A glutamate at the end of a helix, just ahead of a glycine-led loop, is the most distinctive residue at this site. The target is a ubiquitin-like domain-containing protein from Microbotryomycetes, and the binder is an antibody Fv. All structures and binding outcomes here come from prediction, and none is measured.

Target: MQIKIKTLTGKEVSPLSALGLLSDDAAASSSTLPHSLIEMDVEPSHTTQKIKEQLEEKEGIPPAQQRLIYLGKNMPEDKTVTELKVEAGSTIHLVLSLRGGRSC

Starting design: VH: EVQLVESGGGLVQPGGSLRLSCAASGFTFSSYLMSWVRQAPGKGLEWVANIFPVEGITYYLDSLKGRFTISRDNAKNSLYLQMNSLRAEDTAVYYCARGRGPFKRELDPWGQGTLVTVSS VL: DIQMTQSPSSLSASVGDRVTITCRASQGIRKYLAWYQQKPGKAPKLLLYAASTLQSGVPSRFSGSGSGTDFTLTISSLQPEDFATYYCQQYYLLLLTFGQGTKVEIK

Structure prediction before any mutation:
């Protein structure tokens, strides 16, 4: 299924923005898609961690620097697309962590 | 051909301000992370700031936060660095550089640089 | 912050020599490491990224290795155009840092 990853700014992660009171995702033509929107194909059995790994491969952001938010809630690493009730065409928000790195 | 051309460097007194510009061409500017990197005379490279293609996402070297502001104008294919309260240690060549994508932070290409000299 | 330490700070070598430059990160950065070449009066040029991936147009005599904290750049047979300063850079964090540089000079 295809999902959309939208990167939030510092302003967009304010309490109002982070509560899922998001700007309307009304279908913009592909010519007007914001540069912050990343389209990804995921499987219902993929975990949040797997999604972060796919995003790393695609965009070069280490999973430790990623915080994924769906419907205003942080997505637990071990939960699957099905368990989080993520549907085709859903928008997941990405918040970038400045100092989230760990020795791996 | 991808090109980045910096301008706006010059001689300024301590406490003064300058605004550097970087004109971009040959690629879809709005899809790329952009960076400023500086090099003091005879010294190594020092990262200054990044701006992501997502509006409002900027990162700075900690010691420069509050004095320097990175910004971009996607309609004009231009990157900017506003430098305030300049000090002698800010004397450097300032390079504009492009990330390898919206979030990929390895830098290619770089501009030719513009010299900023802070001296009385 | 992640500090990057290069060794040596400078070296003298002859055309045809094998040159090895090391870079050490103060904490693990996996393979989020780039190498740059800078000639006097010129802008830096990306040589390698992801520790070992050659940038397009870079000669195959350049190679990189390492993961975690210890990385190397090798020039298998030094050419006249390779006399330059080389910098490593971590991009594991969103805050970027460069090594202090290694100057490769003609002997």
């Amino acid at each position: 299924m295809q999902i959309k990853i939208k990167t939030l700014t510092g302003k967009e992660v304010s309490p109002l923005s982070a509560l899922g009171l998001l700007s309307d995702d009304a279908a913009a033509s592909s010519s007007t898609l914001p540069h912050s929107l990343i389209e990804m194909d995921v499987e219902p059995s993929h975990t949040t961690q797997k999604i972060k790994e796919q995003l790393e491969e695609k965009e070069g952001i280490p999973p430790a620097q990623q915080r994924l938010i769906y419907l205003g809630k942080n997505m637990p690493e071990d939960k699957t697309v099905t368990e989080l009730k993520v549907e085709a065409g859903s928008t997941i928000h990405l918040v970038l962590s400045l100092r989230g790195g760990r020795s791996c | 051909e991808v090109q980045l051309v910096e301008s706006g460097g010059g001689l300024v007194q301590p406490g003064g301000s300058l605004r550097l510009s970087c004109a971009a061409s040959g690629f879809t500017f709005s899809s790329y992370l952009m960076s400023w990197v500086r090099q003091a005379p005879g010294k190594g490279l020092e990262w200054v700031a990044n701006i992501f293609p997502v509006e409002g996402i900027t990162y700075y070297l900690d010691s420069l936060k509050g004095r320097f502001t990175i910004s971009r104008d996607n309609a004009k294919n231009s990157l900017y660095l506003q430098m305030n309260s300049l000090r002698a240690e800010d004397t450097a060549v300032y390079y504009c550089a492009r990330g390898r994508g919206p979030f990929k932070r390895e830098l290619d290409p770089w501009g030719q640089g513009t010299l900023v000299t802070v001296s009385s | 912050d992640i500090q990057m330490t290069q060794s040596p700070s400078s070296l003298s070598a002859s055309v045809g020599d094998r040159v090895t430059i090391t870079c050490r990160a103060s904490q693990g950065i996996r393979k989020y490491l780039a190498w740059y070449q800078q000639k006097p009066g010129k802008a830096p040029k990306l040589l390698l990224y992801a520790a070992s991936t050659l940038q397009s147009g870079v000669p195959s005599r350049f190679s990189g290795s390492g993961s975690g904290t210890d990385f190397t750049l090798t020039i298998s047979s030094l050419q006249p155009e390779d006399f330059a300063t080389y910098y490593c850079q971590q991009y594991y964090l969103l805050l970027l840092t460069f090594g202090q540089g290694t100057k490769v000079e003609i002997k």

H: and L: mark the binder's heavy and light chains, numbered sequentially, and unprefixed residues belong to the target. Each mutant is made from the parent, the best design so far.

## Mutant 1

The changes are H:I57V in CDR-H2, L:R30K in CDR-L1, and L:L93M and L:L94V in CDR-L3. The starting design has no reliable placement on the target, so the old residues have no known partners. Where these conservative changes are made, predicted affinity slips. The placement stays uncertain, and the parent is kept.

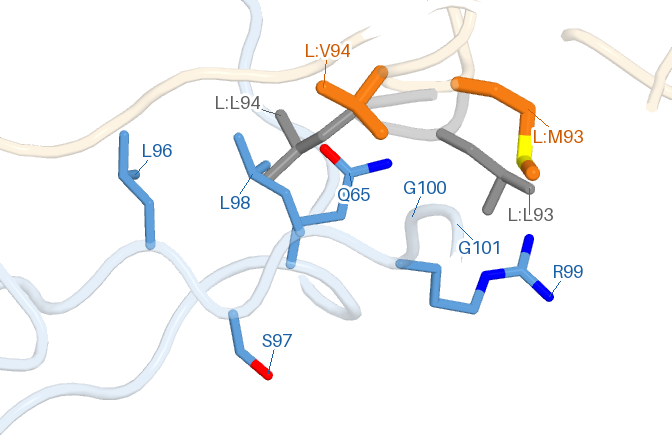
L:L94V and L:L93M are shown near L96, S97 and L98, with old side chains gray, new ones orange and target residues blue. Each close-up shows one of several predicted models, with close polar atoms joined by dashes; the text follows the consensus of the predictions, so the two can differ.

## Mutant 2

H:P53L and H:G56P move a proline within CDR-H2, while L:Y32L and L:Y92N remove light-chain aromatic rings, all at positions without established contacts. The set seems to hurt predicted binding. No clear interface emerges to explain why.

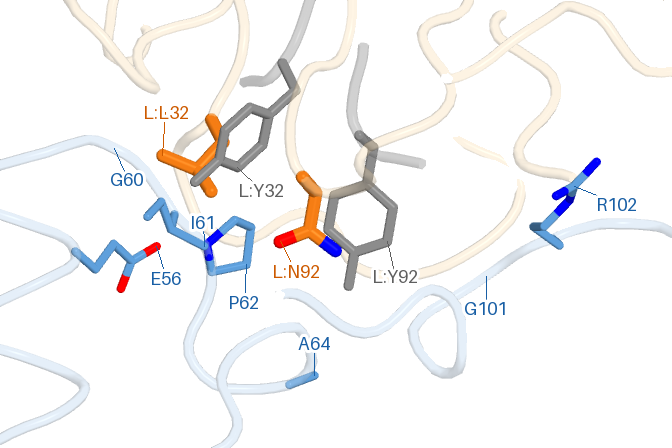
L:Y32L and L:Y92N are shown with E56, I61 and P62.

## Mutant 3

L:Y92M alone replaces a tyrosine of unknown contacts with a flexible, nonpolar side chain. Compared with the parent, it is predicted to reduce affinity. The mutant also lacks a trustworthy pose, so the cause is unclear.

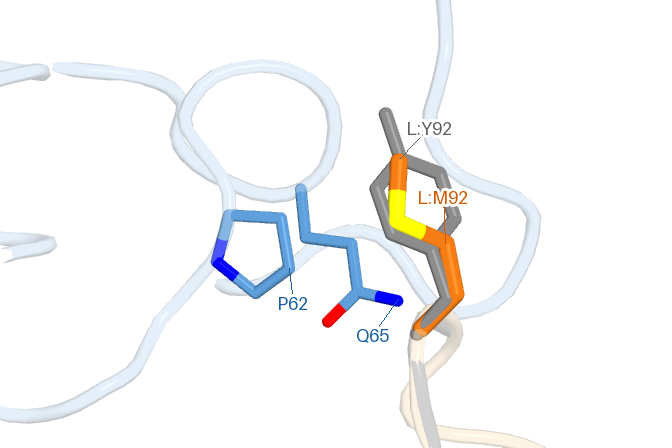
L:Y92M is shown beside P62 and Q65, with the old binder laid onto the new pose.

## Mutant 4

H:V54L in CDR-H2 and L:L94S in CDR-L3 join H:R100P and H:K104R in CDR-H3, again with no known contacts. Here the changes lower predicted binding. The pose remains unresolved, and the starting design is still the parent.

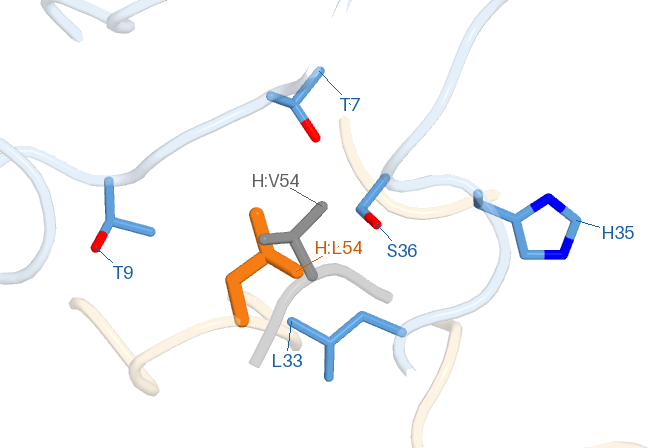
H:V54L is shown with T7, T9, H35 and S36.

## Mutant 5

H:S30R in CDR-H1, H:I57L, H:P102R in CDR-H3 and L:Y92H all replace residues with no assigned partners. The computed outcome is positive for binding, and this mutant becomes the parent.

A defined interface appears. H:R102 forms a salt bridge with E59 and hydrogen bonds to the backbone of H35 and L37. L:H92 rests against P62, H:R30 grazes H35, and H:L57 brushes T9 and L96. Arginine's reach and hydrogen-bond donors, which proline lacks, make H:R102 a plausible anchor, though this mutant cannot separate the changes.

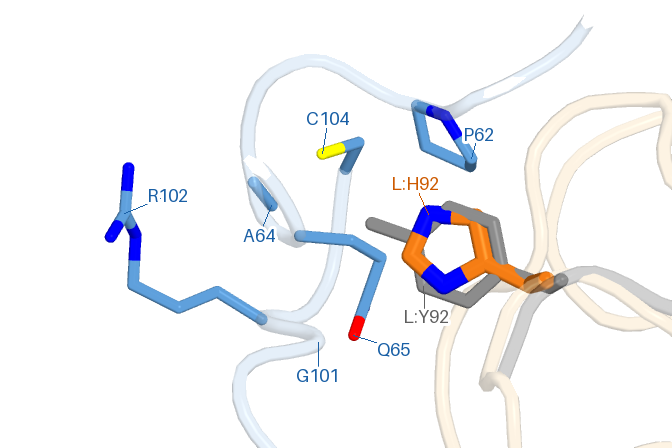
L:Y92H is shown with P62, A64 and Q65.

## Mutant 6

The changes are H:P53L, H:Y59I, H:R102Y and L:Y32R. In the parent, H:P53 lies against H35, H:Y59 against L98, and H:R102 bonds to E59, H35 and L37. L:Y32 hydrogen-bonds to E56 and leans on it and P62. With these changes, the binder's modelled hold loosens sharply, and the pose becomes uncertain. Losing polar links to both E56 and E59 is a likely cause.

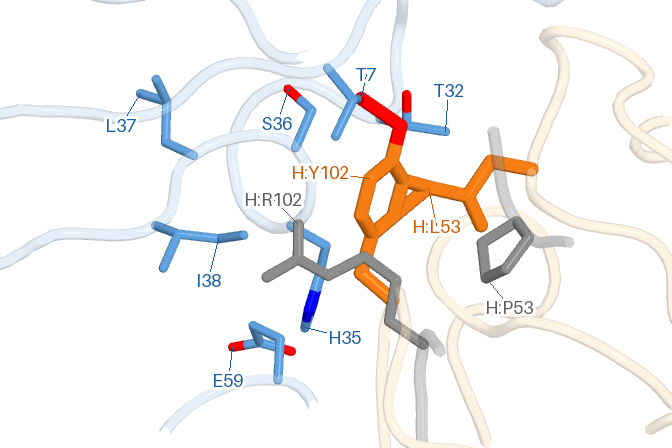
H:R102Y and H:P53L are shown with H35, L37, I38 and E59.

## Mutant 7

H:R102L alone replaces the arginine that bridges to E59 and the backbone of H35 and L37. Predicted affinity falls steeply, and no dependable pose remains. Leucine offers neither charge nor side-chain hydrogen bonds, so nonpolar bulk seems a poor substitute at this polar spot.

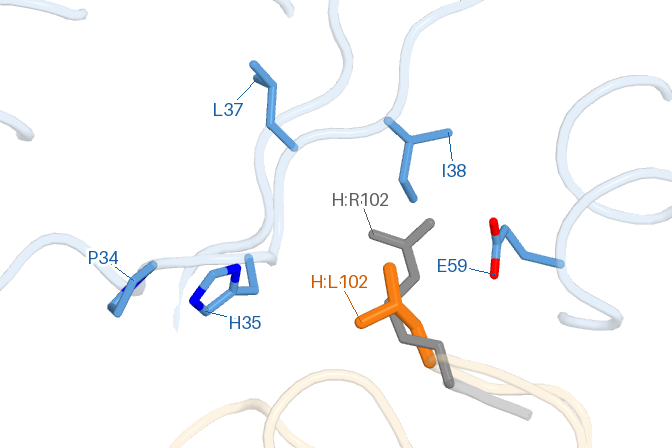
H:R102L is shown with H35, L37, I38 and E59.

## Mutant 8

H:G56F enlarges a glycine that just reaches T9. H:F103Y adds a hydroxyl to a CDR-H3 ring nestled against T7, E59, I61 and L96. The pair seems to hurt predicted binding badly, leaving the placement in doubt. The hydroxyl may be ill suited to a partly nonpolar hollow, or CDR-H2 may need glycine's flexibility.

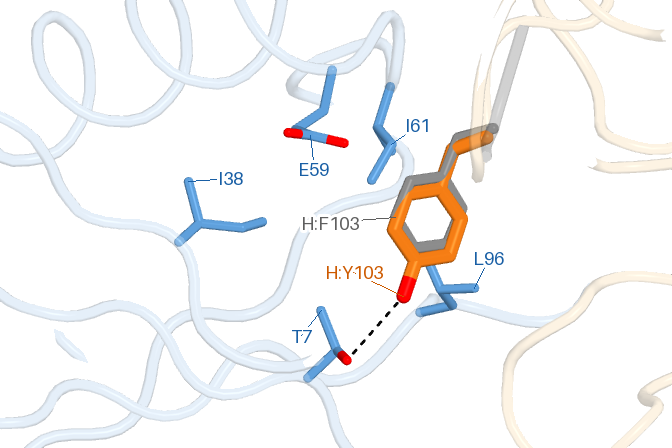
H:F103Y is shown with T7, E59, I61 and L96.

## Mutant 9

H:G56S alters the same glycine near T9, and L:L93V shortens a leucine lying against R99. Compared with the parent, the pair is predicted to reduce affinity. The pose is again unreliable. Even a small side chain may disturb the turn at H:56, although valine's branching could also be responsible.

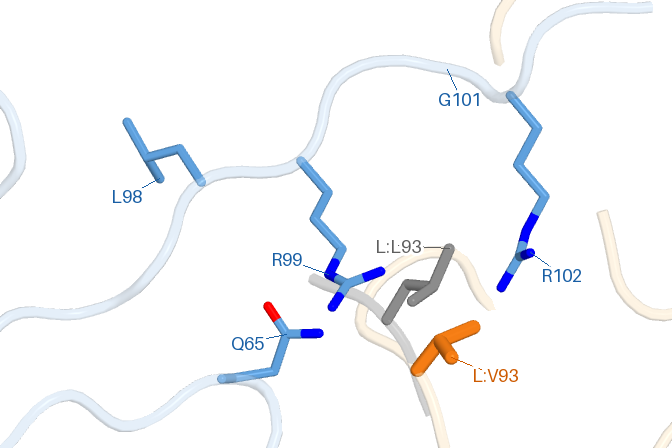
L:L93V is shown with Q65, L98 and R99.

## Mutant 10

H:F103M replaces the ring touching T7, E59, I61 and L96, and L:L93S replaces the leucine against R99. Here the changes raise predicted binding, and both are carried forward.

H:M103 keeps contact with E59 and I61, while L:S93 has no steady partner. H:F52 now meets L96, the H:P53 backbone hydrogen-bonds to H35, and H:R102 presses against E59. R99 loses its salt bridges with H:D62 and L:D1. Smaller side chains may let the heavy chain settle more closely, but neither change can be credited alone.

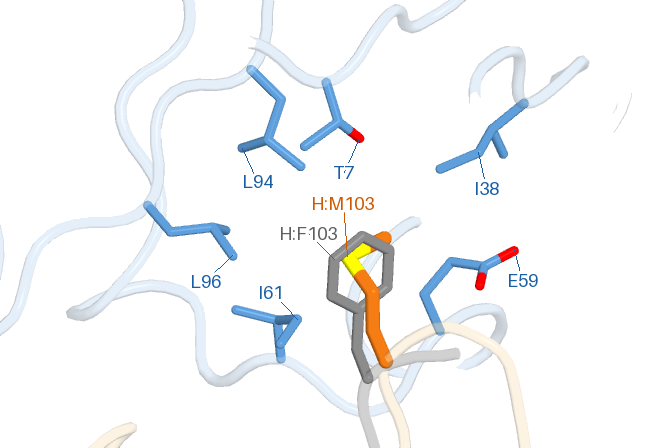
H:F103M is shown with T7, E59, I61 and L96.

## Mutant 11

H:P53Y replaces the proline that rests on H35 and bonds to it through the backbone. The computed outcome is strongly positive for binding, making this the parent.

H:Y53 hydrogen-bonds to T7 and lies against T7, S36 and I38. Its ring and hydroxyl seem well matched to this mix of polar and nonpolar surface. The gain comes despite H:V54 losing its packing with T7, and H:R102 giving up its bonds to the H35 and L37 backbone and nearing the like-charged K58. The E59 salt bridge persists.

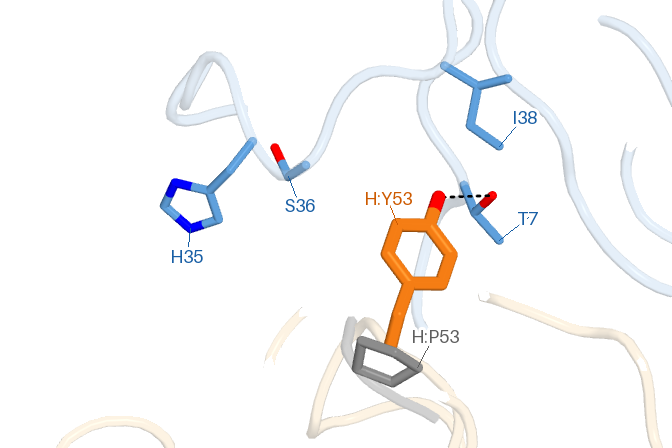
H:P53Y is shown with T7, H35, S36 and I38.

## Mutant 12

H:L57I reshapes a leucine that skims T7, L8, T9 and L96. H:R105L replaces a CDR-H3 arginine hydrogen-bonded to the G60 backbone. With this pair, the predicted hold loosens greatly and the pose loses definition. Leucine's side chain cannot make the G60 bond, which is a likely cost, though the return to isoleucine may also matter.

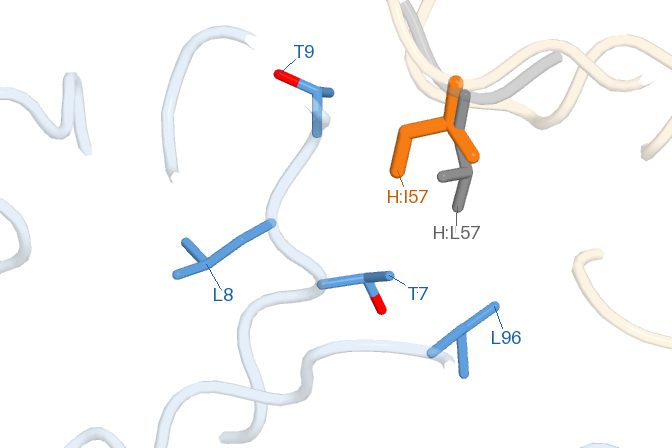
H:L57I is shown near T7, L8, T9 and L96, with the mutant laid onto the parent's pose.

## Mutant 13

The changes are H:Y53I, H:G56H, H:R102Y and H:M103Y. In the parent, H:Y53 covers T7, S36 and I38, H:G56 grazes T9 and G10, H:R102 meets I38 and E59, and H:M103 touches E59 and I61. Modelled affinity drops a long way, with no credible pose. Removing the T7 hydrogen bond and E59 salt bridge together could account for it.

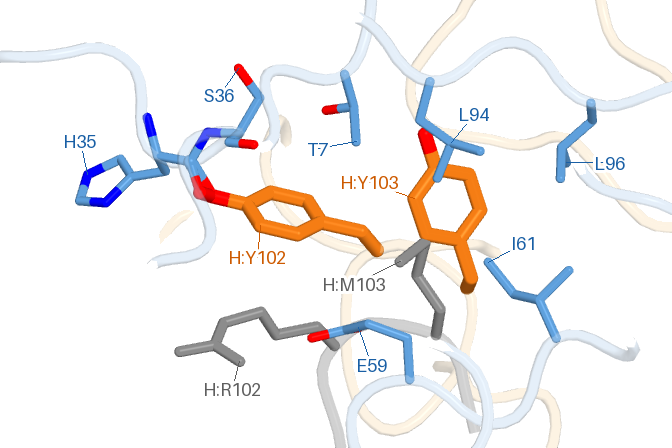
H:M103Y and H:R102Y are shown with T7, H35, E59 and I61.

## Mutant 14

H:R30S removes an arginine now resting on H35. H:R102E reverses the charge that pairs with E59 and sits near K58. The pair seems to hurt predicted binding severely, and the placement becomes unclear. Glutamate might complement K58, but repulsion from E59 plausibly outweighs that. Losing the H35 contact may add to the cost.

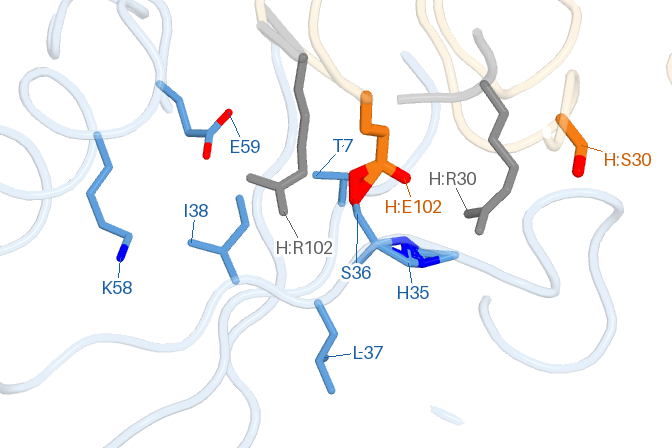
H:R102E and H:R30S are shown with H35, K58 and E59.

## Mutant 15

L:L95F enlarges a CDR-L3 leucine that touches L98. Compared with the parent, it is predicted to roughly preserve affinity, and it is not carried forward. Phenylalanine meets the same L98, suggesting that either nonpolar side chain suffices.

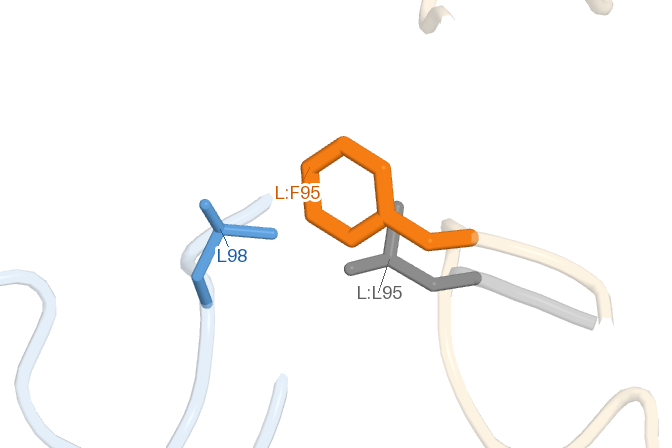
L:L95F is shown beside L98.

## Mutant 16

H:F52L and H:Y53I replace the rings against L96 and against T7, S36 and I38. H:R102Q and H:R105P replace the arginines bonded to E59 and G60. Here the changes lower predicted binding greatly, and no pose can be trusted. Glutamine is polar but cannot form a salt bridge, though so many contacts are disturbed that the cause remains open.

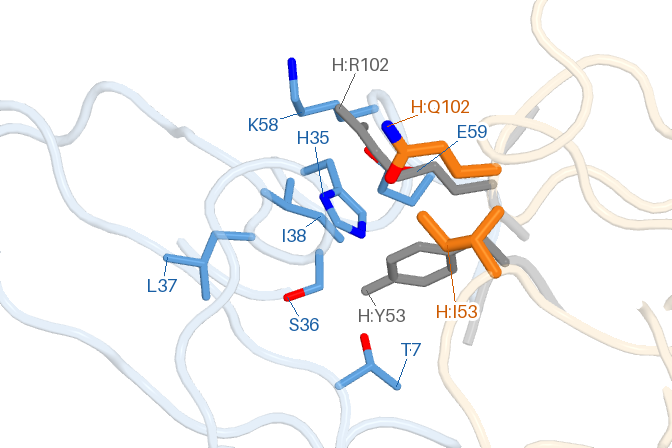
H:R102Q and H:Y53I are shown near T7, I38 and E59, with the mutant laid onto the parent's pose.

## What the target wants

The best design is mutant 11, which carries H:S30R, H:P53Y, H:I57L, H:P102R, H:F103M, L:Y92H and L:L93S. It is predicted to bind far better than the starting design, with a well-defined interface.

Final design: VH: EVQLVESGGGLVQPGGSLRLSCAASGFTFRSYLMSWVRQAPGKGLEWVANIFYVEGLTYYLDSLKGRFTISRDNAKNSLYLQMNSLRAEDTAVYYCARGRGRMKRELDPWGQGTLVTVSS VL: DIQMTQSPSSLSASVGDRVTITCRASQGIRKYLAWYQQKPGKAPKLLLYAASTLQSGVPSRFSGSGSGTDFTLTISSLQPEDFATYYCQQYHSLLLTFGQGTKVEIK

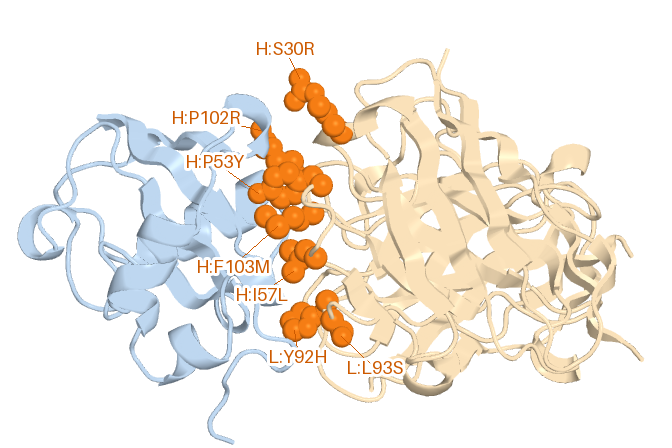
The final complex is shown with the target pale blue, the binder pale orange and side chains that differ from the start as orange spheres.

The predictions most clearly favor arginine at H:102, paired with E59, and tyrosine at H:53, spanning T7, S36 and I38. Both are supported by single changes.

Around them, the model places positive charges and hydrogen-bond donors along the acidic helix end and its following loop. L:R30 and L:Y32 engage E56, H:K104 lies against E59, and H:R105 bonds to the G60 backbone. L:H92 covers P62 and bonds to Q65 through the backbone, while H:R30 rests on H35. Nonpolar and aromatic side chains cover the rest, with H:M103 at I61, H:V54 at T9, H:F52 and L:L94 at L96, and H:Y59, L:L94 and L:L95 at L98. Leucine and phenylalanine fare alike at L:95, and the contacts with R99 appear dispensable.

The predictions argue against neutral or acidic residues at H:102. They also disfavor replacing H:G56 or H:R105, aliphatic side chains at H:53, and tyrosine at H:103, though those warnings rest on mutants with several changes.